# A nanobody at the helical surface of a MarR family regulator

A helical serine is the most distinctive residue of this site: small as it is, it has an arginine, a glutamine and an asparagine of the binder gathered around it. The target is a putative MarR family transcriptional regulator from Bifidobacterium, and the binder is a nanobody (VHH) of 115 residues. All structures and binding effects described here are computed, and none is measured.

Target sequence: MDVKEVIDRSYDVWFGMNHFYEEWAKSHGMTDNTLMIFYVISSIGPDVTPRMIIDKLHLPKQTVTSTLNVMEGKGYITRETSPHSGREKVIRLTDYGQGISDSVLAQLYEMESGAYSQLSPEERDEFTRINQKLLDLLHLD

Starting nanobody: QLQLVESGGGLVQAGGSMRLSCAASRNTEYMTVGWHRQAPGKQRELVAKIFRQNDDYADSVKGRFTISRDNTKNTVYLQMNSLKVEDTAVYYCAALNGSTEVEYWGQGTQVTVSS

Computed backbone of the complex, before any changes:
């Protein structure tokens, strides 16, 4: 397969993946941005700042800020002062938000595991290796 | 089929510290793992739970107990500090996979706090 064909097919997969996750999150009552913020909080927490979320997701500041405002309005998070953050308030899940977050992230993992387990061990190893190699080759610094 | 094995229980003086371990037979990062306890004559109660890095605590233990996980060892820990006689109970490791009810229980480990 030549380089042009690989590039063209990779875009088709990328668009398909984006659409799938947008629809999956929607079917669980949230946007893909909300879902990914829950994911990041669960990965990094506690003491997660909006800056940490922006840096991890590589999303525009305004997109993260507006999504956090919606999540706060739904009672999923609070913004709290922390000795460790100094200037910036930390994002904390409420009990209600943690219930939603833990449930949807467990379901996400189960769905993704169902798909990945249908790949052979060799296919899984090659997939991760090749994707990481390409990411390293695309990095300018 | 998840197996949970608790360890680290025993006798400790009030004001002391103890660390419980829950070794799982496989990775539990995307499961809710928690510690429950049952004192004599009382109902089993949730003490602490963790899903990835999201931890939560019963009001009676906040500031004294810390739940943590080491995914490389498939183990969840409960660090118990400033122990009180009322913390005396059988402590059970529990896990659930996105449901509201516990799917897996360990055998339990006795924690006895003497005055």
């Amino acid at each position: 397969m030549d380089v042009k064909e690989v590039i063209d097919r990779s875009y088709d997969v990328w668009f398909g993946m984006n659409h799938f996750y947008e629809e999956w999150a929607k079917s669980h009552g949230m946007t893909d941005n909300t879902l990914m913020i829950f994911y990041v909080i669960s990965s990094i927490g506690p003491d997660v700042t909006p800056r940490m979320i922006i840096d991890k997701l590589h999303l525009p500041k305004q997109t993260v800020t507006s999504t956090l405002n919606v999540m706060e309005g739904k009672g999923y998070i609070t913004r709290e002062t922390s000795p460790h953050s100094g200037r910036e308030k930390v994002i904390r899940l409420t009990d209600y938000g943690q219930g939603i977050s833990d449930s949807v992230l467990a379901q996400l993992y189960e769905m993704e595991s169902g798909a990945y387990s249908q790949l052979s061990p060799e296919e899984r190893d090659e997939f991760t290796r090749i994707n990481q190699k390409l990411l390293d080759l695309l990095h300018l610094d | 089929q998840l197996q949970l094995v608790e360890s680290g229980g025993g006798l400790v003086q009030a004001g002391g510290s103890m660390r419980l371990s829950c070794a799982a037979s496989r990775n539990t990062e995307y499961m809710t793992v928690g510690w429950h306890r049952q004192a004599p004559g009382k109902q089993r109660e949730l003490v602490a739970k963790i899903f990835r890095q999201n931890d939560d605590y019963a009001d009676s233990v906040k500031g004294r107990f810390t739940i943590s996980r080491d995914n490389t060892k498939n183990t969840v820990y409960l660090q118990m500090n400033s122990l009180k006689v009322e913390d005396t109970a059988v402590y059970y490791c529990a896990a659930l996979n996105g449901s509201t009810e516990v799917e897996y229980w360990g055998q339990g480990t006795q924690v006895t706090v003497s005055s």

Numbering is sequential along each chain and follows no antibody scheme. In the starting design, CDR2 supplies most of the interface. Binder R52, Q53 and N54 surround the serine, target S42, while F51 rests on the helix carrying target D102, L105 and A106, and D56 lies near target D95. From CDR1, Y30 reaches target Y39 and Y109.

Each mutant is made from the current lead, the best design up to that point, and compared with it. The starting design is the first lead.

## 1. Mutant Y30A

The model gives Y30A greatly impaired binding to the target. In the lead, this CDR1 tyrosine lies against target Y39 and Y109. Alanine leaves only a methyl group, and the mutant has no reliably predicted binding mode. The aromatic ring probably provides a contact surface that so short a side chain cannot supply. Y30 is retained.

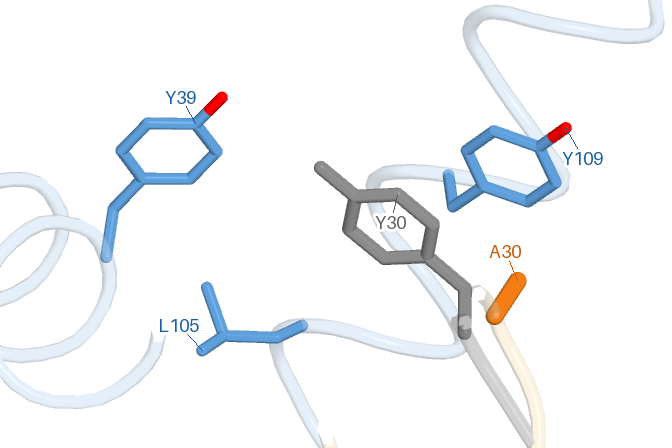
Y30A laid onto the lead's pose, with the old side chain in gray, the new one in orange, and target Y39, L105 and Y109 in blue. In every panel, a dashed line is a polar contact in that particular model; the text counts only contacts that most of the models share.

## 2. Mutant R52D

Relative to the current lead, R52D is predicted to lower affinity sharply. The CDR2 arginine runs along target Y39, S42 and S43 and forms a hydrogen bond with S42. Aspartate shortens the side chain, reverses its charge and removes its hydrogen-bond donors. The mutant cannot be placed on the target with confidence, so these effects cannot be separated. The lead keeps R52.

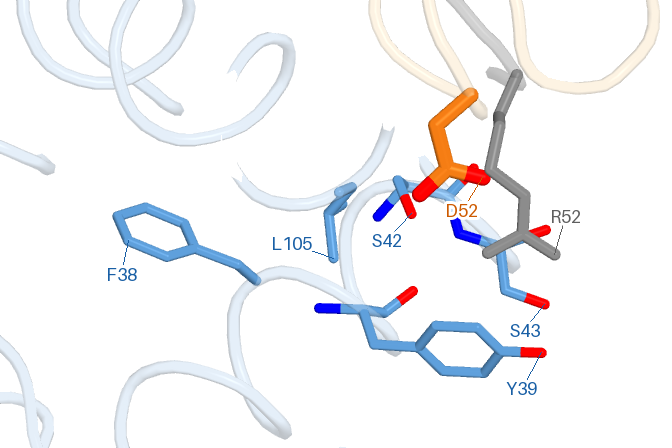
R52D superimposed on the lead's pose, with target F38, Y39, S42, S43 and L105.

## 3. Mutant R52M

For R52M, the predicted outcome is a large loss of affinity. Methionine is long and flexible, like arginine, but cannot reproduce its hydrogen bonding to target S42, and no dependable complex emerges. Since methionine is neutral, the negative charge of aspartate is unlikely to be the whole explanation for the previous result. The guanidinium group itself appears to matter, and the lead is unchanged.

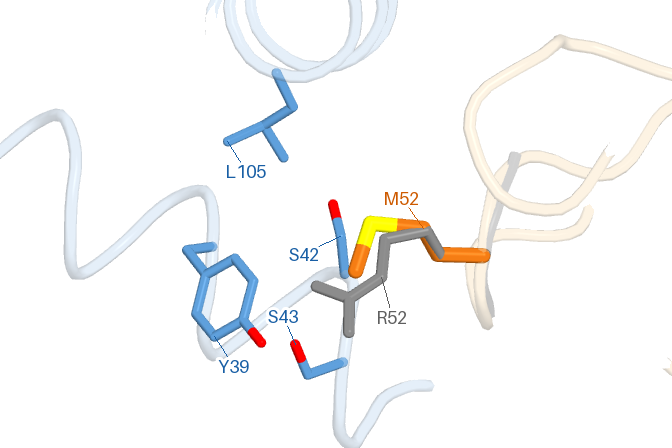
R52M beside target Y39, S42, S43 and L105.

## 4. Mutant F51Y

In the model, the F51Y mutant looks like a far worse binder than the current lead. Binder F51, in CDR2, sits against target D102, L105 and A106. Tyrosine adds only a hydroxyl group, yet the nanobody's placement becomes uncertain. A plausible reading is that the ring fits closely against the helix, where a hydroxyl would lack room or shed water without adequate compensation. F51 stays.

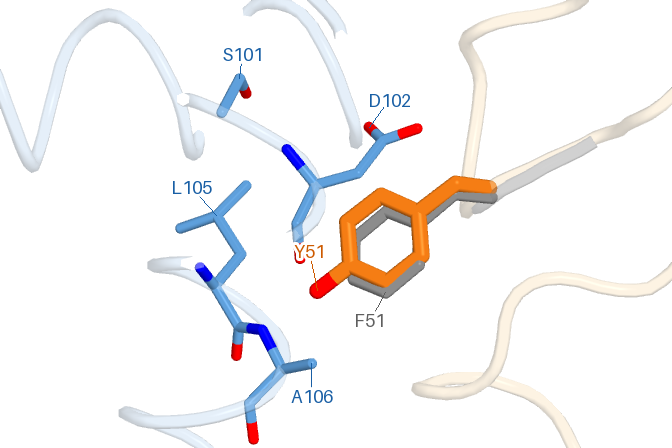
F51Y laid onto the lead's pose, with target S101, D102, L105 and A106.

## 5. Mutant D56N

Modelling of D56N indicates improved binding to the target. The original CDR2 aspartate holds a negative charge close to that of target D95. Asparagine is nearly the same size but neutral, and its amide forms hydrogen bonds with target D95 and Q98. Relief of repulsion, the new bonds or both could account for the gain. D56N is carried forward in the new lead.

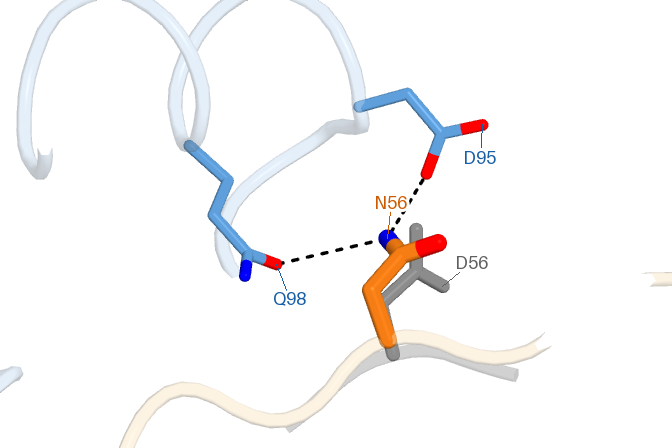
D56N with target D95 and Q98.

## 6. Mutant T32N

With the current lead as the baseline, T32N lowers predicted affinity. The CDR1 threonine only grazes target D102, whereas asparagine presses against that residue and bonds to its backbone. Meanwhile, the backbone hydrogen bond linking binder N54 and target Q98 disappears. The new contact may therefore come at the expense of a better arrangement in CDR2. T32 is retained.

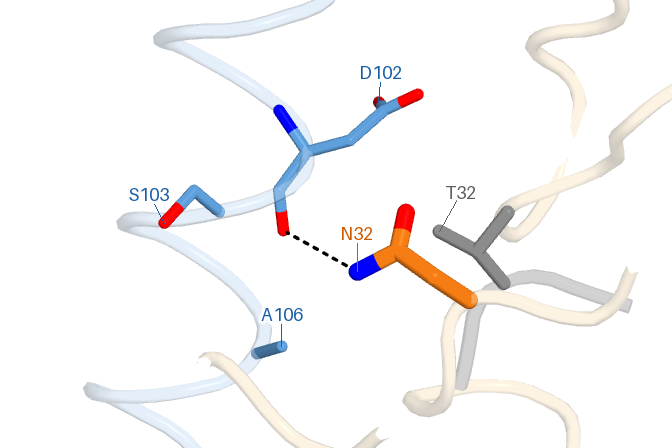
T32N near target D102, S103 and A106.

## 7. Mutant R52N

The computed outcome of R52N is a large loss of affinity. Asparagine can donate hydrogen bonds, but it is much shorter than the arginine that spans target Y39, S42 and S43, and the model finds no convincing way to seat the mutant. Taken with the methionine result, this suggests that the position needs reach and a polar, perhaps positively charged, tip together. The replacement is dropped.

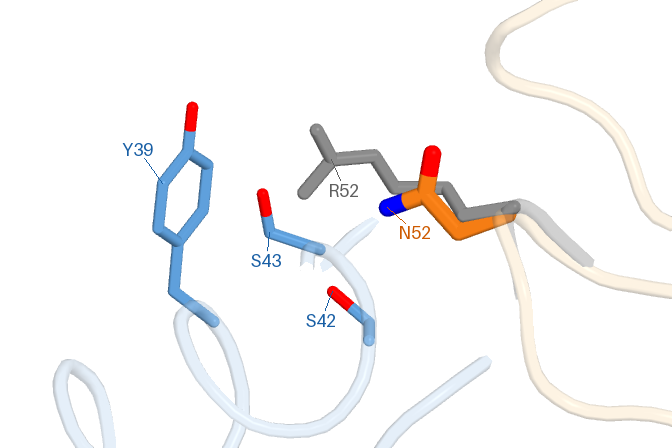
R52N superimposed on the lead's pose, with target Y39, S42 and S43.

## 8. Mutant N54H

The N54H mutant is predicted to be a far worse binder than the current lead. In CDR2, N54 fits against target S42 and Q98, with a backbone hydrogen bond to Q98 and a further hydrogen bond to target D102. With histidine, the bound arrangement is no longer well defined. Its ring is also polar, but is probably too bulky or differently shaped to stand in for the amide. N54 stays.

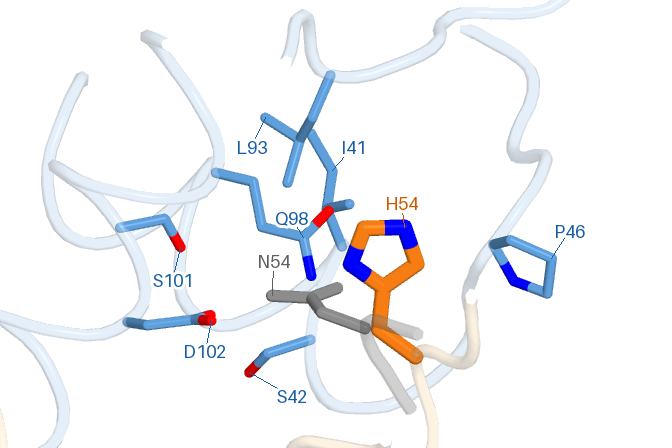
N54H among target I41, S42, P46, L93, Q98, S101 and D102.

## 9. Mutant S99V

The model gives S99V improved binding to the target. Serine at this CDR3 position makes no lasting contact, while valine settles against target A106, Q107 and E110. Its branched hydrocarbon side chain plausibly suits the alanine methyl group and the aliphatic stems of the glutamine and glutamate. Elsewhere, binder N54 gains contact with target L93. S99V joins D56N in the lead.

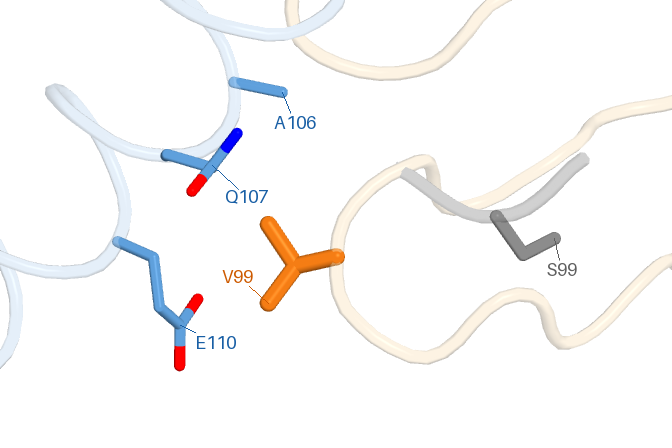
S99V with target A106, Q107 and E110, the previous binder laid onto the new pose.

## 10. Mutant D55P

Against the current lead, D55P is expected to raise affinity. The CDR2 aspartate merely brushes target P46 and Q98, whereas proline rests on P46, in a target loop. Its binder neighbours adjust as well: R52 gains a hydrogen bond to target S43, and Q53 shifts its packing from target S42 and G45 to S43. The gain may reflect nonpolar contact between the proline rings, a stiffer CDR2 backbone or these adjustments. D55P is carried forward with D56N and S99V.

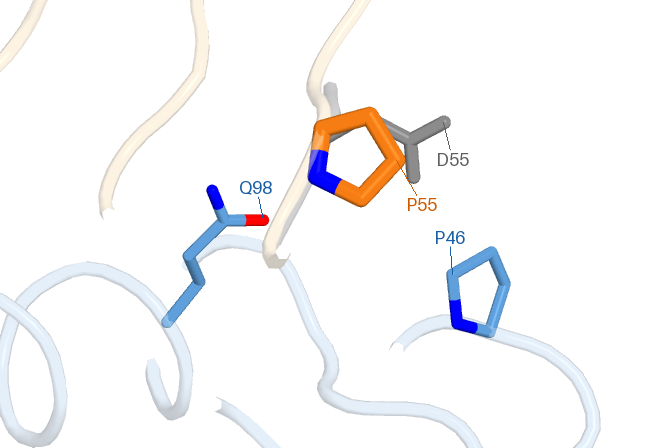
D55P beside target P46 and Q98.

## 11. Mutant Q53Y

For Q53Y, the prediction is essentially no change in affinity. At this CDR2 position, both glutamine and tyrosine touch target S43 and form a main-chain hydrogen bond with the backbone of target S42. Such a bond needs no particular side chain, which may explain the tolerance. Binder R52 loses its bond to S43 without evident cost. The lead keeps Q53.

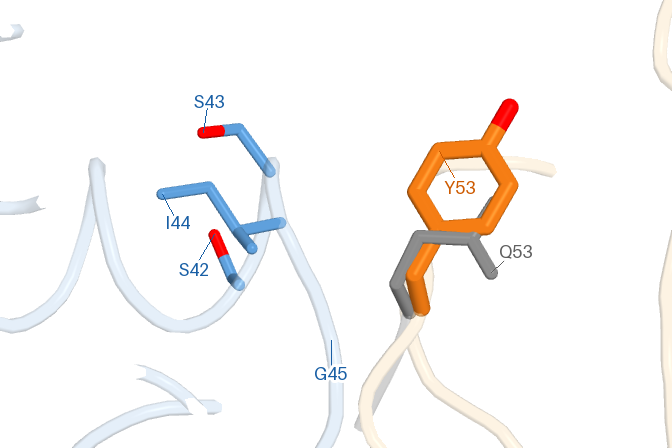
Q53Y with target S42, S43, I44 and G45.

## 12. Mutant R52M

Made now in the D55P/D56N/S99V background, R52M looks in the model like a far worse binder than the current lead. Methionine preserves the packing against target Y39, S42 and S43, but arginine's hydrogen bonds to S42, S43 and the Y39 backbone are gone. Binder N54 also loses its packing against target L93 and Q98 and its backbone bond to Q98, while binder T32 gains a bond to target D102.

Covering the same surface thus seems insufficient, and the arginine's polar tip may also help hold the rest of CDR2 in place. R52 is retained.

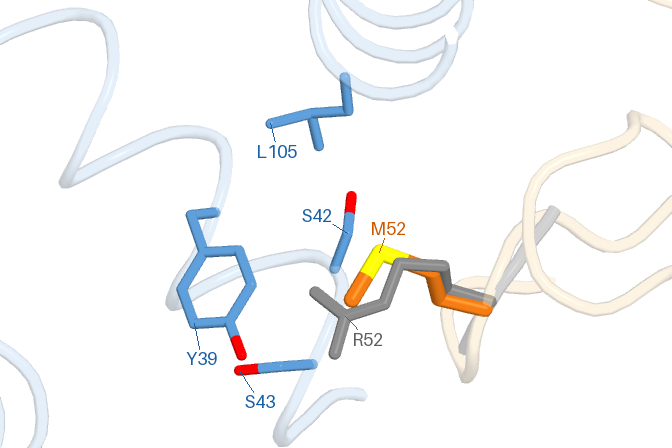
R52M alongside target Y39, S42, S43 and L105.

## 13. Mutant Q53R

Modelling of Q53R indicates practically unaltered binding. Arginine keeps the main-chain bond to target S42 and the contact with S43, extends over I44 and G45, and bonds to the G45 backbone. Next to it, binder R52 loses its hydrogen bonds to target S43 and the Y39 backbone. The gains and losses may cancel, or these particular contacts may contribute little. The lead is unchanged.

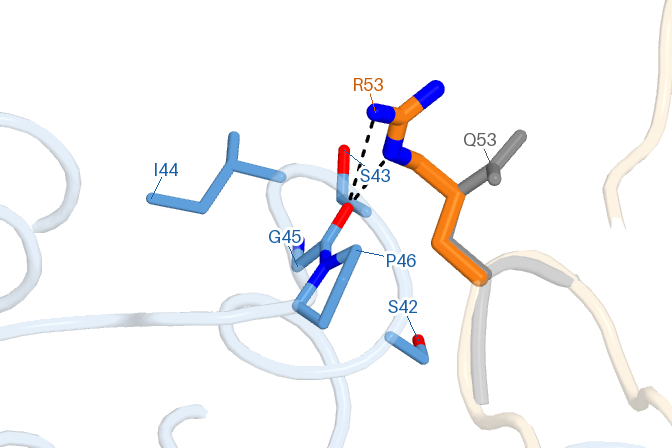
Q53R near target S42, S43, I44, G45 and P46.

## 14. Mutant N56Y

N56Y keeps predicted affinity at about the level of the current lead. Tyrosine gives up the CDR2 asparagine's hydrogen bonds to target D95 and Q98 and leans on D95 instead. That such different neutral residues fare alike suggests that D56N helps mainly by removing a negative charge, although ring packing could also be compensating for the lost bonds. N56 stays.

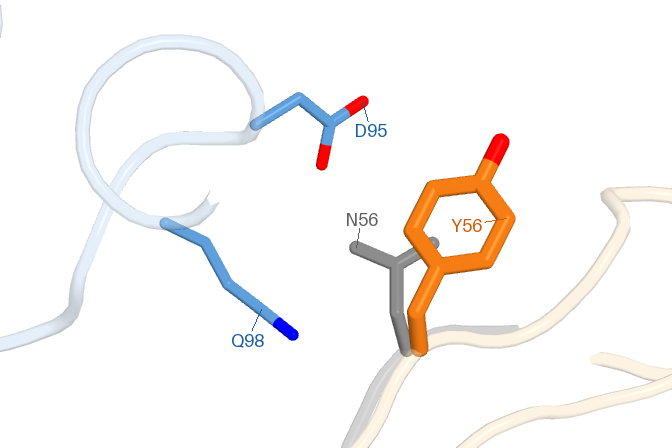
N56Y with target D95 and Q98.

## 15. Mutant V99T

The predicted outcome of V99T is a loss of affinity. Threonine has nearly the shape of valine, with a hydroxyl in place of one methyl group, yet it does not sustain the CDR3 contact with target A106, Q107 and E110. The bond from binder R52 to target S43 and the contact of binder N54 with target L93 also lapse. Both serine and threonine rank below valine, which points to nonpolar character as the useful property. V99 is retained.

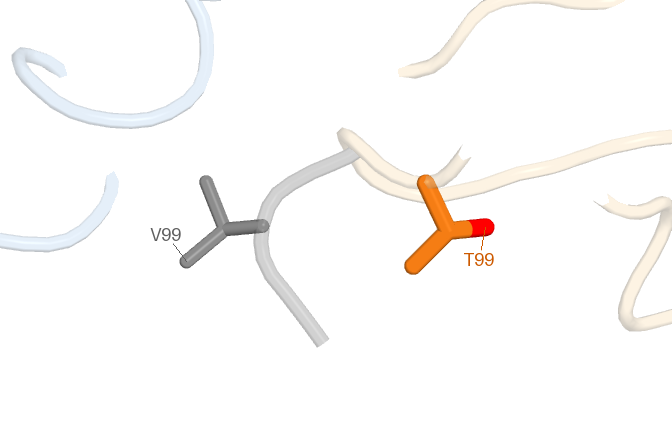
V99T with the previous binder laid onto the new pose and no target residue close enough to be drawn.

## 16. Mutant R52W

The modelled R52W mutant looks like a far worse binder than the current lead. Tryptophan is large and carries a hydrogen-bond donor, but yields no trustworthy bound structure. Its rigid, uncharged rings presumably cannot follow arginine's path along target Y39, S42 and S43 or reproduce its bonding there. The lead keeps R52.

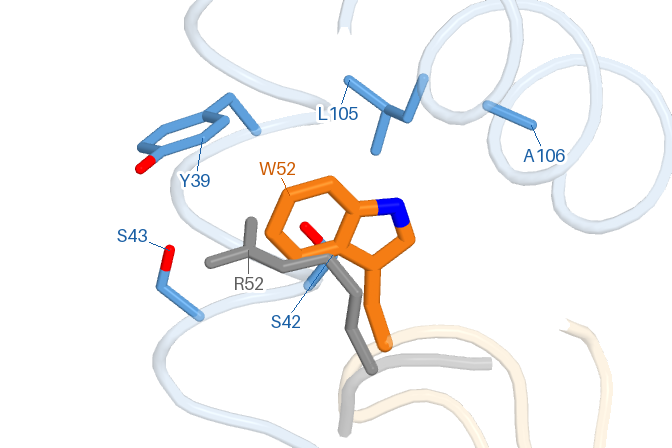
R52W laid onto the lead's pose, with target Y39, S42, S43, L105 and A106.

## 17. Mutant Y30P

The model gives Y30P severely impaired binding. In the current lead, binder Y30 lies against target Y109, and with proline the nanobody's position becomes uncertain. Proline may distort CDR1, but alanine also ranks far below tyrosine, so loss of the aromatic side chain is the simpler shared explanation. The replacement is not kept.

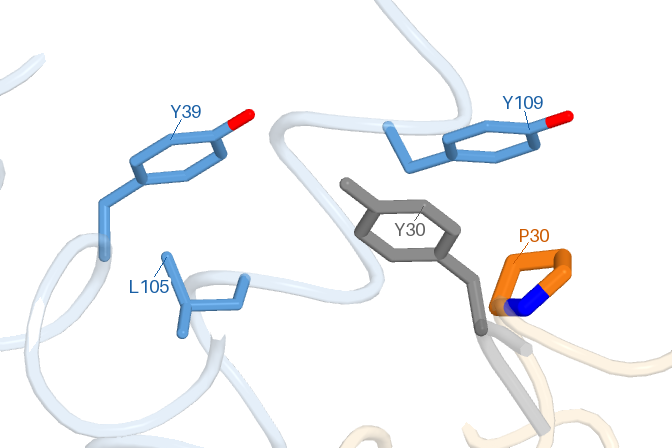
Y30P with target Y39, L105 and Y109.

## The highest-ranked design

The best design of the series is mutant 10, which carries D55P/D56N/S99V. It is predicted to bind far better than the starting nanobody, and its interface is modelled with confidence.

Final sequence: QLQLVESGGGLVQAGGSMRLSCAASRNTEYMTVGWHRQAPGKQRELVAKIFRQNPNYADSVKGRFTISRDNTKNTVYLQMNSLKVEDTAVYYCAALNGVTEVEYWGQGTQVTVSS

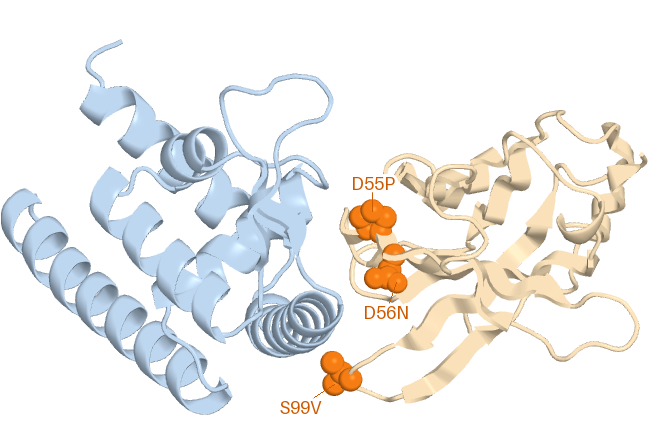
The whole final complex, with the target in pale blue, the binder in pale orange and the side chains of D55P/D56N/S99V as orange spheres.

## What the target wants from a binder

The predictions favor an interface carried by binder Y30, F51, R52 and N54. Position 30 calls for an aromatic ring against target Y109, and position 51 for a plain phenyl ring against target D102, L105 and A106. Position 52 needs arginine's reach and polar tip along target Y39, S42 and S43, and position 54 a compact amide among target S42, Q98 and D102.

Around this core, predicted affinity benefits from proline at binder position 55 facing target P46, a neutral residue at 56 beside target D95, and a nonpolar valine at 99 against target A106, Q107 and E110. Position 53 bonds through its backbone and accepts glutamine, tyrosine or arginine.

The predictions argue against a negative charge near target D95, a hydroxyl at binder position 51 or 99, histidine at 54, loss of the aromatic ring at 30, and every substitute tried for R52. They also disfavor asparagine at 32, where an added hydrogen bond comes with the loss of one in the core.